Interviewer: The target is a protein-tyrosine-phosphatase from Bacteroidota, with this sequence: MNVLFVCLGNVCRSPIAEALLKKKYSENGIEFEVDSAGFEPYHINKSPDEKAIRTAKYYGLELTGKSRLFVKADFDRFDKIYGMDTQNIRDIKELARSDEDLKKVDYILNLLEPGKNKTLADPFHTGIENCHVIFKKLDKATDVLVEEVKKSLLV

The starting minibinder is: MTREEMYRILKALRAEYGKLVPGNRFLLELLEQGVDLEEAYRRTSEFYARDLAELERELDRRTGRPPR

Predicted starting complex, target first:
Amino acid sequence: MNVLFVCLGNVCRSPIAEALLKKKYSENGIEFEVDSAGFEPYHINKSPDEKAIRTAKYYGLELTGKSRLFVKADFDRFDKIYGMDTQNIRDIKELARSDEDLKKVDYILNLLEPGKNKTLADPFHTGIENCHVIFKKLDKATDVLVEEVKKSLLV
Amino acid sequence: MTREEMYRILKALRAEYGKLVPGNRFLLELLEQGVDLEEAYRRTSEFYARDLAELERELDRRTGRPPR
Repeated sequence: MNVLFVCLGNVCRSPIAEALLKKKYSENGIEFEVDSAGFEPYHINKSPDEKAIRTAKYYGLELTGKSRLFVKADFDRFDKIYGMDTQNIRDIKELARSDEDLKKVDYILNLLEPGKNKTLADPFHTGIENCHVIFKKLDKATDVLVEEVKKSLLV
Repeated sequence: MTREEMYRILKALRAEYGKLVPGNRFLLELLEQGVDLEEAYRRTSEFYARDLAELERELDRRTGRPPR
């Protein structure tokens, strides 16, 4: 299952989720693609936010890559597209071309509480403590995701 | 990133999708009015905060959950 994580700037929430799932795929011998993207062009080609880098490093994880925009081709390239908040979901769905595209889109926290549409708030303008909260929730969500992928591979 | 580069990116996105997502439409309009890039970005960040709050209020109303 190829997975794309999307947030507004692609500098905190989605880079963390990407790095977490890449690590968990690697640890389980899973070779599917994982990536992240955003909607705000201001951050194009920037590294992840410093607070996100420090938070990930605290938990033994390196953030790499550069911010990029979500594109139509992402609907073809990925099997699942996870947004962090309602704004992300609205914007992804506005760019969807078909019902097939729409079926790929969900809230990341619906992995933990199906159907609740809970959101991860943007930590960009907040203190590092919110980055730790974000990290822990994404860690749990990506555990659930990797277990679902492992089950699908056994069948 | 320069103002000209941002302007070209936004126009290319509009051409590709036939529209812009609300935040990028707001940003493009500011640039067309002559607002410099740093100020346009700052105002667009405020727009995103308001837009998200509106969407969350709409979601709470549809699900019957108390307002935050």

Designer: All the structures and binding effects here are computed predictions, with none measured in a laboratory.

Interviewer: The first step is D51→G, in the binder's third helix. What happens?

Designer: It is expected to reduce affinity, so the starting design remains the incumbent. D51 forms a hydrogen bond with target Q87 and a salt bridge with target R90. Glycine has no side chain for either and tends to loosen helices, which may be why the variant has no reliable predicted placement.

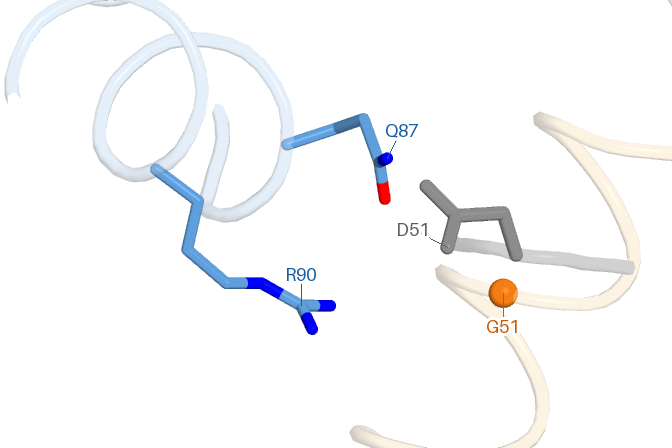
Binder D51→G, with the old side chain in gray, the new residue in orange, and target Q87 and R90 in blue. Only one of the repeated predictions is pictured each time, with dashes for its possible hydrogen bonds; a bond that most other predictions lack is treated as absent in the text.

Interviewer: What about E38→R, in the same helix?

Designer: That is expected to reduce affinity sharply, and it is dropped. E38 only grazes target Y42, and the variant's binding mode is uncertain, so the contacts don't explain a loss this large.

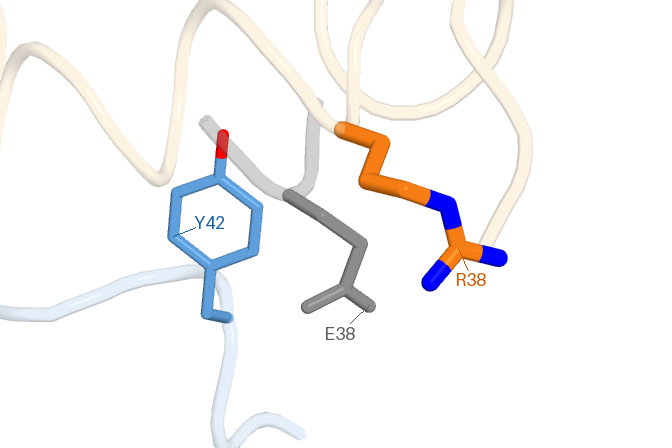
Binder E38→R beside target Y42.

Interviewer: And V21→D, in the loop after the binder's first helix?

Designer: A large reduction in affinity is expected, so valine stays. V21 nestles against target F39, D91 and L95. The variant can't be placed with confidence, but aspartate would presumably bring a negative charge against hydrophobic side chains and another acid.

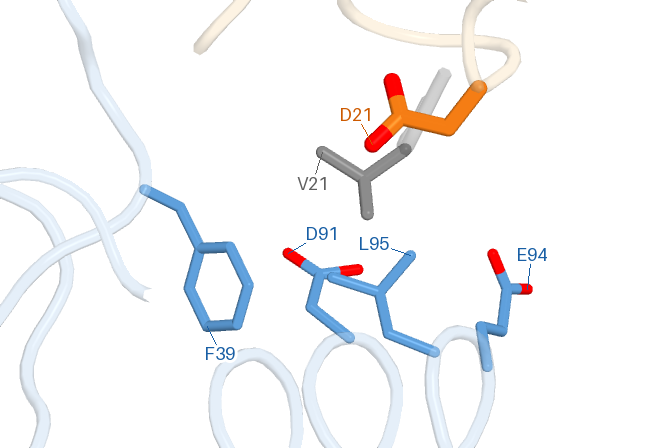
Binder V21→D laid onto the incumbent's pose, with target F39, D91, E94 and L95.

Interviewer: How does E16→K, in the first helix, fare?

Designer: It is expected to reduce affinity greatly and is set aside. The backbone of E16 hydrogen-bonds to target K72. Lysine has the same backbone, so the likelier problem is a positive charge near K72, though there is no dependable pose to confirm that.

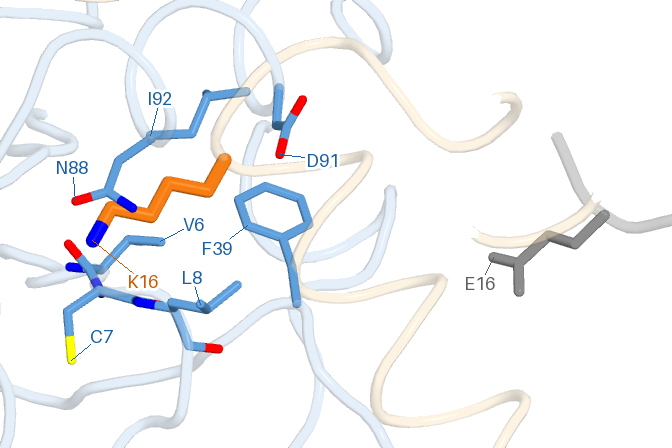
Binder E16→K laid onto the incumbent's pose, with target residues including L8, F39, N88 and D91.

Interviewer: Next door, what does Y17→M do?

Designer: Affinity is expected to fall steeply, so the mutation isn't kept. Y17 lies against target V71, K72 and L95 and hydrogen-bonds to the backbone of target F70 and K72. Flexible methionine lacks both the ring and the hydroxyl. With its placement unresolved, this step can't tell us which matters.

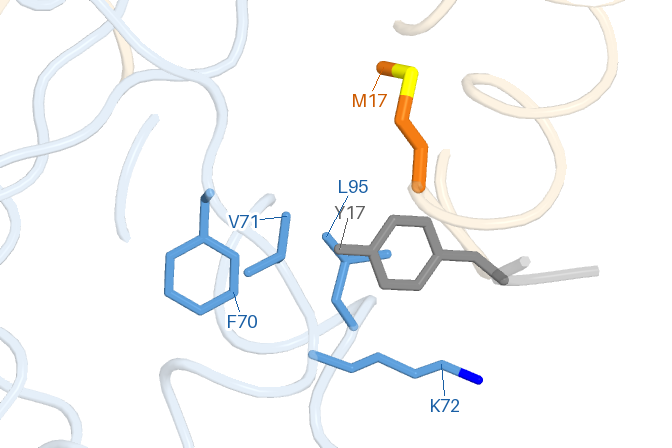
Binder Y17→M overlaid on the incumbent's pose, with target F70, V71, K72 and L95.

Interviewer: And P22→E, at the start of the second helix?

Designer: This is expected to reduce affinity severely, and proline stays. P22 rests on target R90. Glutamate might seem a natural partner for arginine, yet no convincing complex emerges. Proline's rigid ring may be needed to shape the turn into this helix.

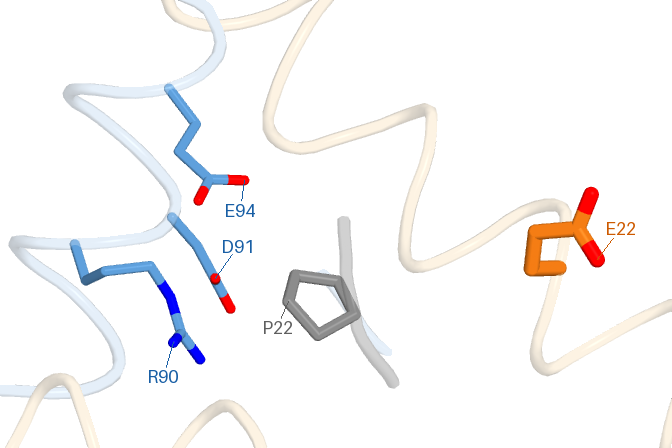
Binder P22→E overlaid on the incumbent's pose, with target R90, D91 and E94.

Interviewer: Back at binder position 16, what about E16→R?

Designer: It is expected to reduce affinity greatly, as lysine is, so E16 remains. The original backbone bond to target K72 gives way to an uncertain pose. Both basic replacements fare badly, which strengthens the inference that K72 repels them.

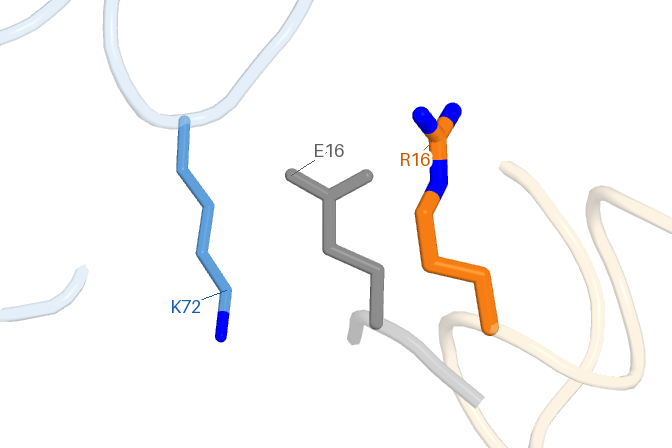
Binder E16→R laid onto the incumbent's pose, with target K72.

Interviewer: What comes of Y48→F, in the third helix?

Designer: Reduced affinity is expected, and the incumbent stands. Y48 touches target L8, E40 and Q87, and its backbone hydrogen-bonds to Q87. Phenylalanine removes only the hydroxyl, yet leaves the binding mode in doubt. A polar tip probably suits this partly polar patch.

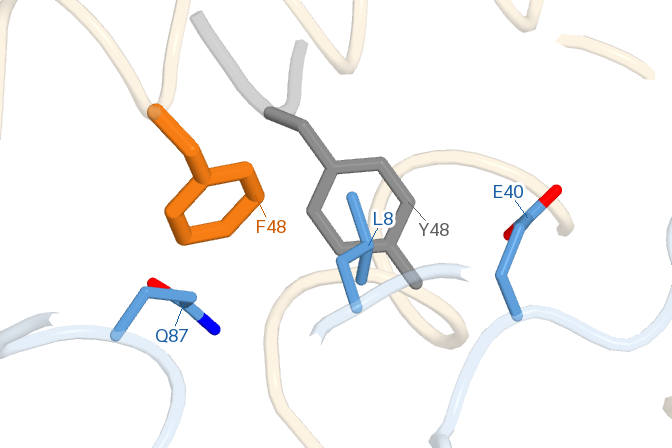
Binder Y48→F with target L8, E40 and Q87.

Interviewer: And the same swap earlier in that helix, Y41→F?

Designer: Affinity is expected to stay about the same, so the incumbent keeps its tyrosine. Either ring sits against target E40 and Y42, while only tyrosine hydrogen-bonds to target H43. That bond apparently adds little, perhaps because water serves about as well as a partner.

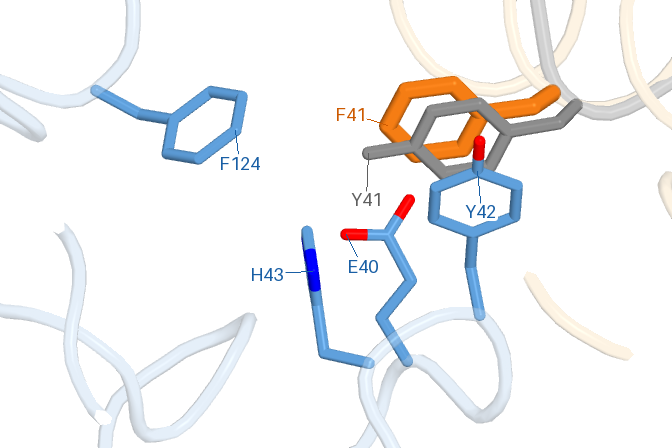
Binder Y41→F with target E40, Y42, H43 and F124.

Interviewer: What does L27→Q do, in the second helix?

Designer: It is expected to enhance affinity greatly, and this variant becomes the incumbent. Leucine simply leans on target P41. Glutamine preserves that contact and adds a hydrogen bond to target E40, plausibly the source of the gain, since its amide can donate to a carboxylate. Elsewhere, binder L10 meets target P41 and binder E38 settles against target Y42, while binder K19 loses its packing against target E94.

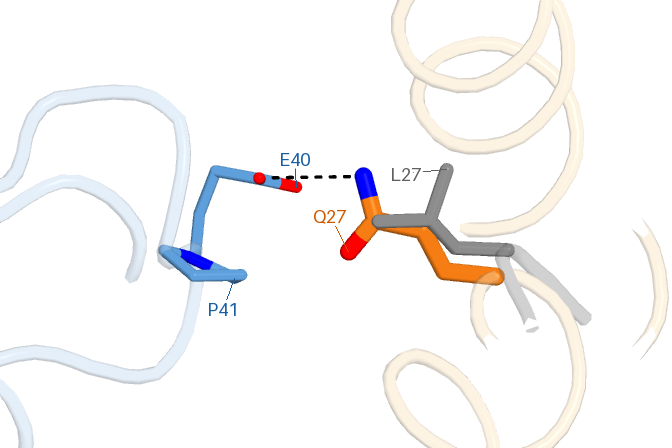
Binder L27→Q with target E40 and P41.

Interviewer: With Q27 in place, how about M6→F in the first helix?

Designer: That is expected to reduce affinity, so methionine is retained. Both side chains contact target P41 and Y42, but binder L10 now loses touch with P41, possibly because the stiff ring fits less easily. Binder K19 regains its packing against target E94 and binder Y48 gains a hydrogen bond to target E40, evidently without compensating.

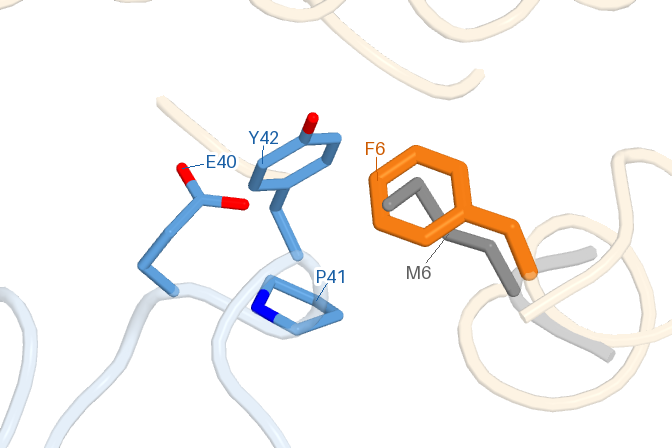
Binder M6→F with target E40, P41 and Y42.

Interviewer: Returning to binder position 17, what about Y17→F?

Designer: Enhanced affinity is expected, and F17 joins Q27 in the incumbent. Tyrosine's hydrogen bonds, by now to the backbone of target V71 and K72, disappear. The ring still lies against target V71, K72 and L95, and it also reaches F70. Taken with the methionine result, this suggests the aromatic ring is what counts.

Changes elsewhere may help too. Binder E16 gains a hydrogen bond to the backbone of target K72, binder K19 contacts target L95, and binder Y48 hydrogen-bonds to target E40.

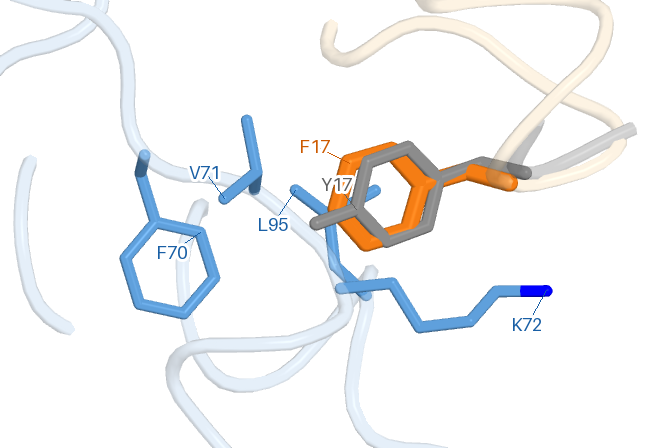
Binder Y17→F with target F70, V71, K72 and L95.

Interviewer: How does the binder's loop respond to V21→R?

Designer: The mutation is expected to reduce affinity sharply and is discarded. Arginine still touches target F39 and D91, adding a hydrogen bond to the F39 backbone and a salt bridge with D91. However, it gives up valine's contact with target L95 and brings its charge close to target R90. Binder L10, F17 and K19 also lose contact with target P41, F70 and L95, respectively. Repulsion and disturbed packing seem to outweigh the new polar bonds.

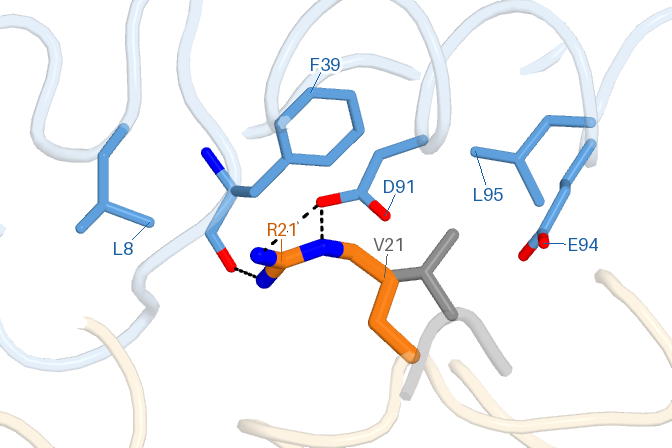
Binder V21→R with target L8, F39, D91, E94 and L95.

Interviewer: And L55→M, in the third helix?

Designer: Predicted affinity is essentially unchanged, so leucine stays. Both residues cover target T86, Q87 and R90, as one might expect of similarly sized hydrophobic side chains. Meanwhile, binder Y48 trades its hydrogen bond with target E40 for packing against target Q87.

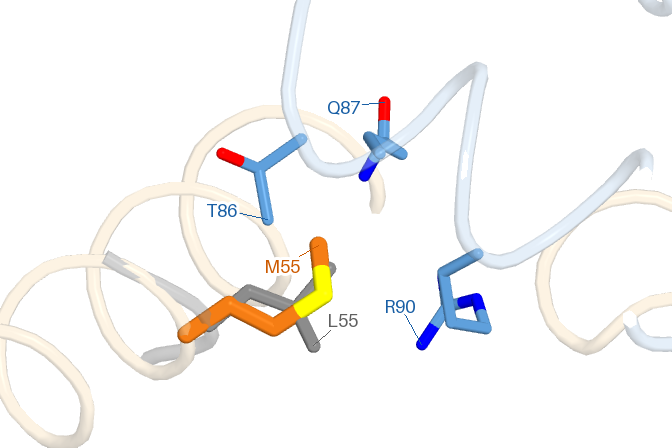
Binder L55→M with target T86, Q87 and R90.

Interviewer: What happens with V21→K?

Designer: It is expected to reduce affinity greatly, and V21 remains. Valine's fit against target F39, D91 and L95 gives way to an unreliable pose. Aspartate, arginine and lysine all fare badly here, so the site appears to prefer a compact nonpolar residue to either charge.

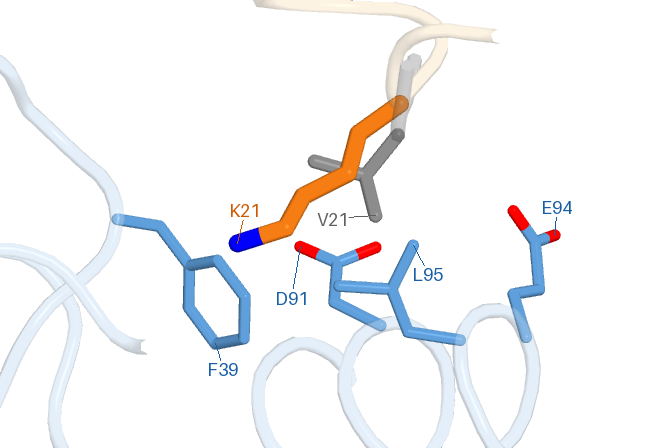
Binder V21→K laid onto the incumbent's pose, with target F39, D91, E94 and L95.

Interviewer: What about E38→L, in the third helix?

Designer: A steep reduction in affinity is expected, so glutamate is kept. In this incumbent, E38 both presses against target Y42 and hydrogen-bonds to it. Leucine's side chain can't make that bond, and the variant has no clear placement. Arginine is also poor before that bond appears, so the acid may have a further role, perhaps in supporting the binder's fold.

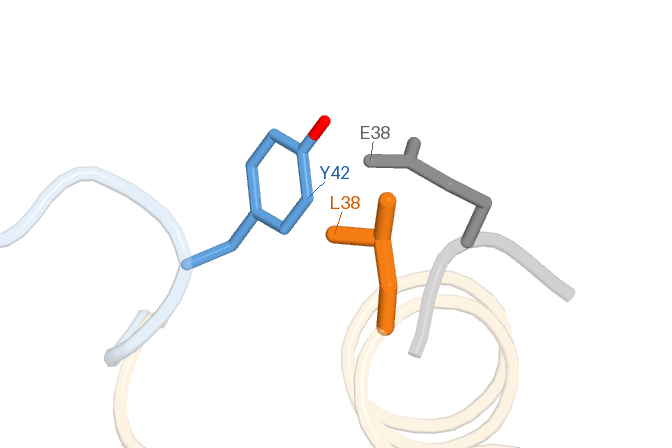
Binder E38→L overlaid on the incumbent's pose, with target Y42.

Interviewer: And Y48→R, further along that helix?

Designer: This is expected to enhance affinity, and it is carried forward. Like tyrosine, arginine contacts target L8 and E40 and hydrogen-bonds through its backbone to target Q87. Tyrosine's hydrogen bond to E40 is replaced by a salt bridge. Given the loss with phenylalanine, the position seems to reward a polar tip, especially a positive one.

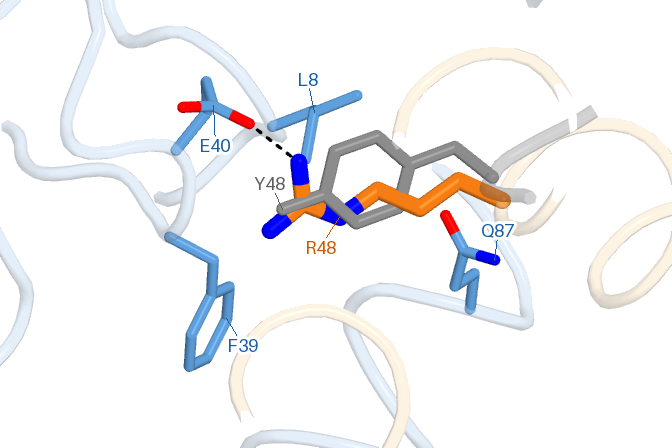
Binder Y48→R with target L8, F39, E40 and Q87.

Interviewer: Which design ranks best overall?

Designer: The one combining L27→Q, Y17→F and Y48→R, which together are expected to enhance affinity greatly over the start. Its interface is predicted with confidence, and its sequence is: MTREEMYRILKALRAEFGKLVPGNRFQLELLEQGVDLEEAYRRTSEFRARDLAELERELDRRTGRPPR

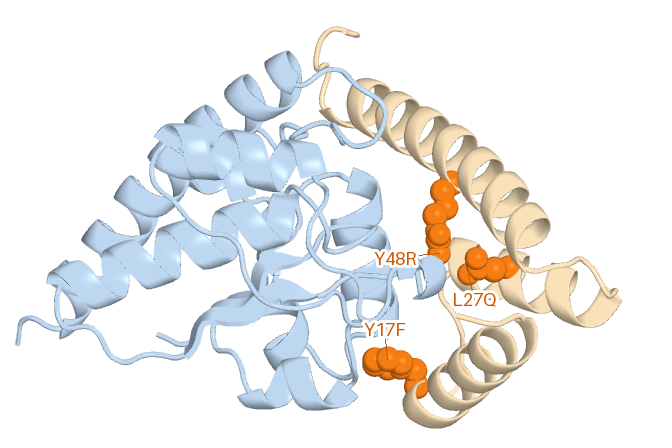
The whole final complex, with the target in pale blue, the binder in pale orange, and binder F17, Q27 and R48 as orange spheres.

Interviewer: So what does this target want from a binder?

Designer: The predictions favor polar partners for target E40, namely an amide at binder position 27 and a long, positive side chain at 48. Around target L95 they favor nonpolar packing, with an aromatic ring at binder 17, no hydroxyl needed, and a compact valine at 21. Against target Y42, they prefer methionine to phenylalanine at binder 6, favor glutamate at 38, and accept tyrosine or phenylalanine at 41. Target R90 is well served by proline at binder 22, aspartate at 51, and leucine or methionine at 55.

On the binder, the predictions argue against positive charge at 16, either charge at 21, methionine at 17, phenylalanine at 48 and glycine at 51. They also disfavor glutamate at 22, and arginine or leucine at 38. An opposite charge nearby on the target is not enough to justify a mutation: the new polar bonds that come with better predicted affinity here are those that preserve the existing packing.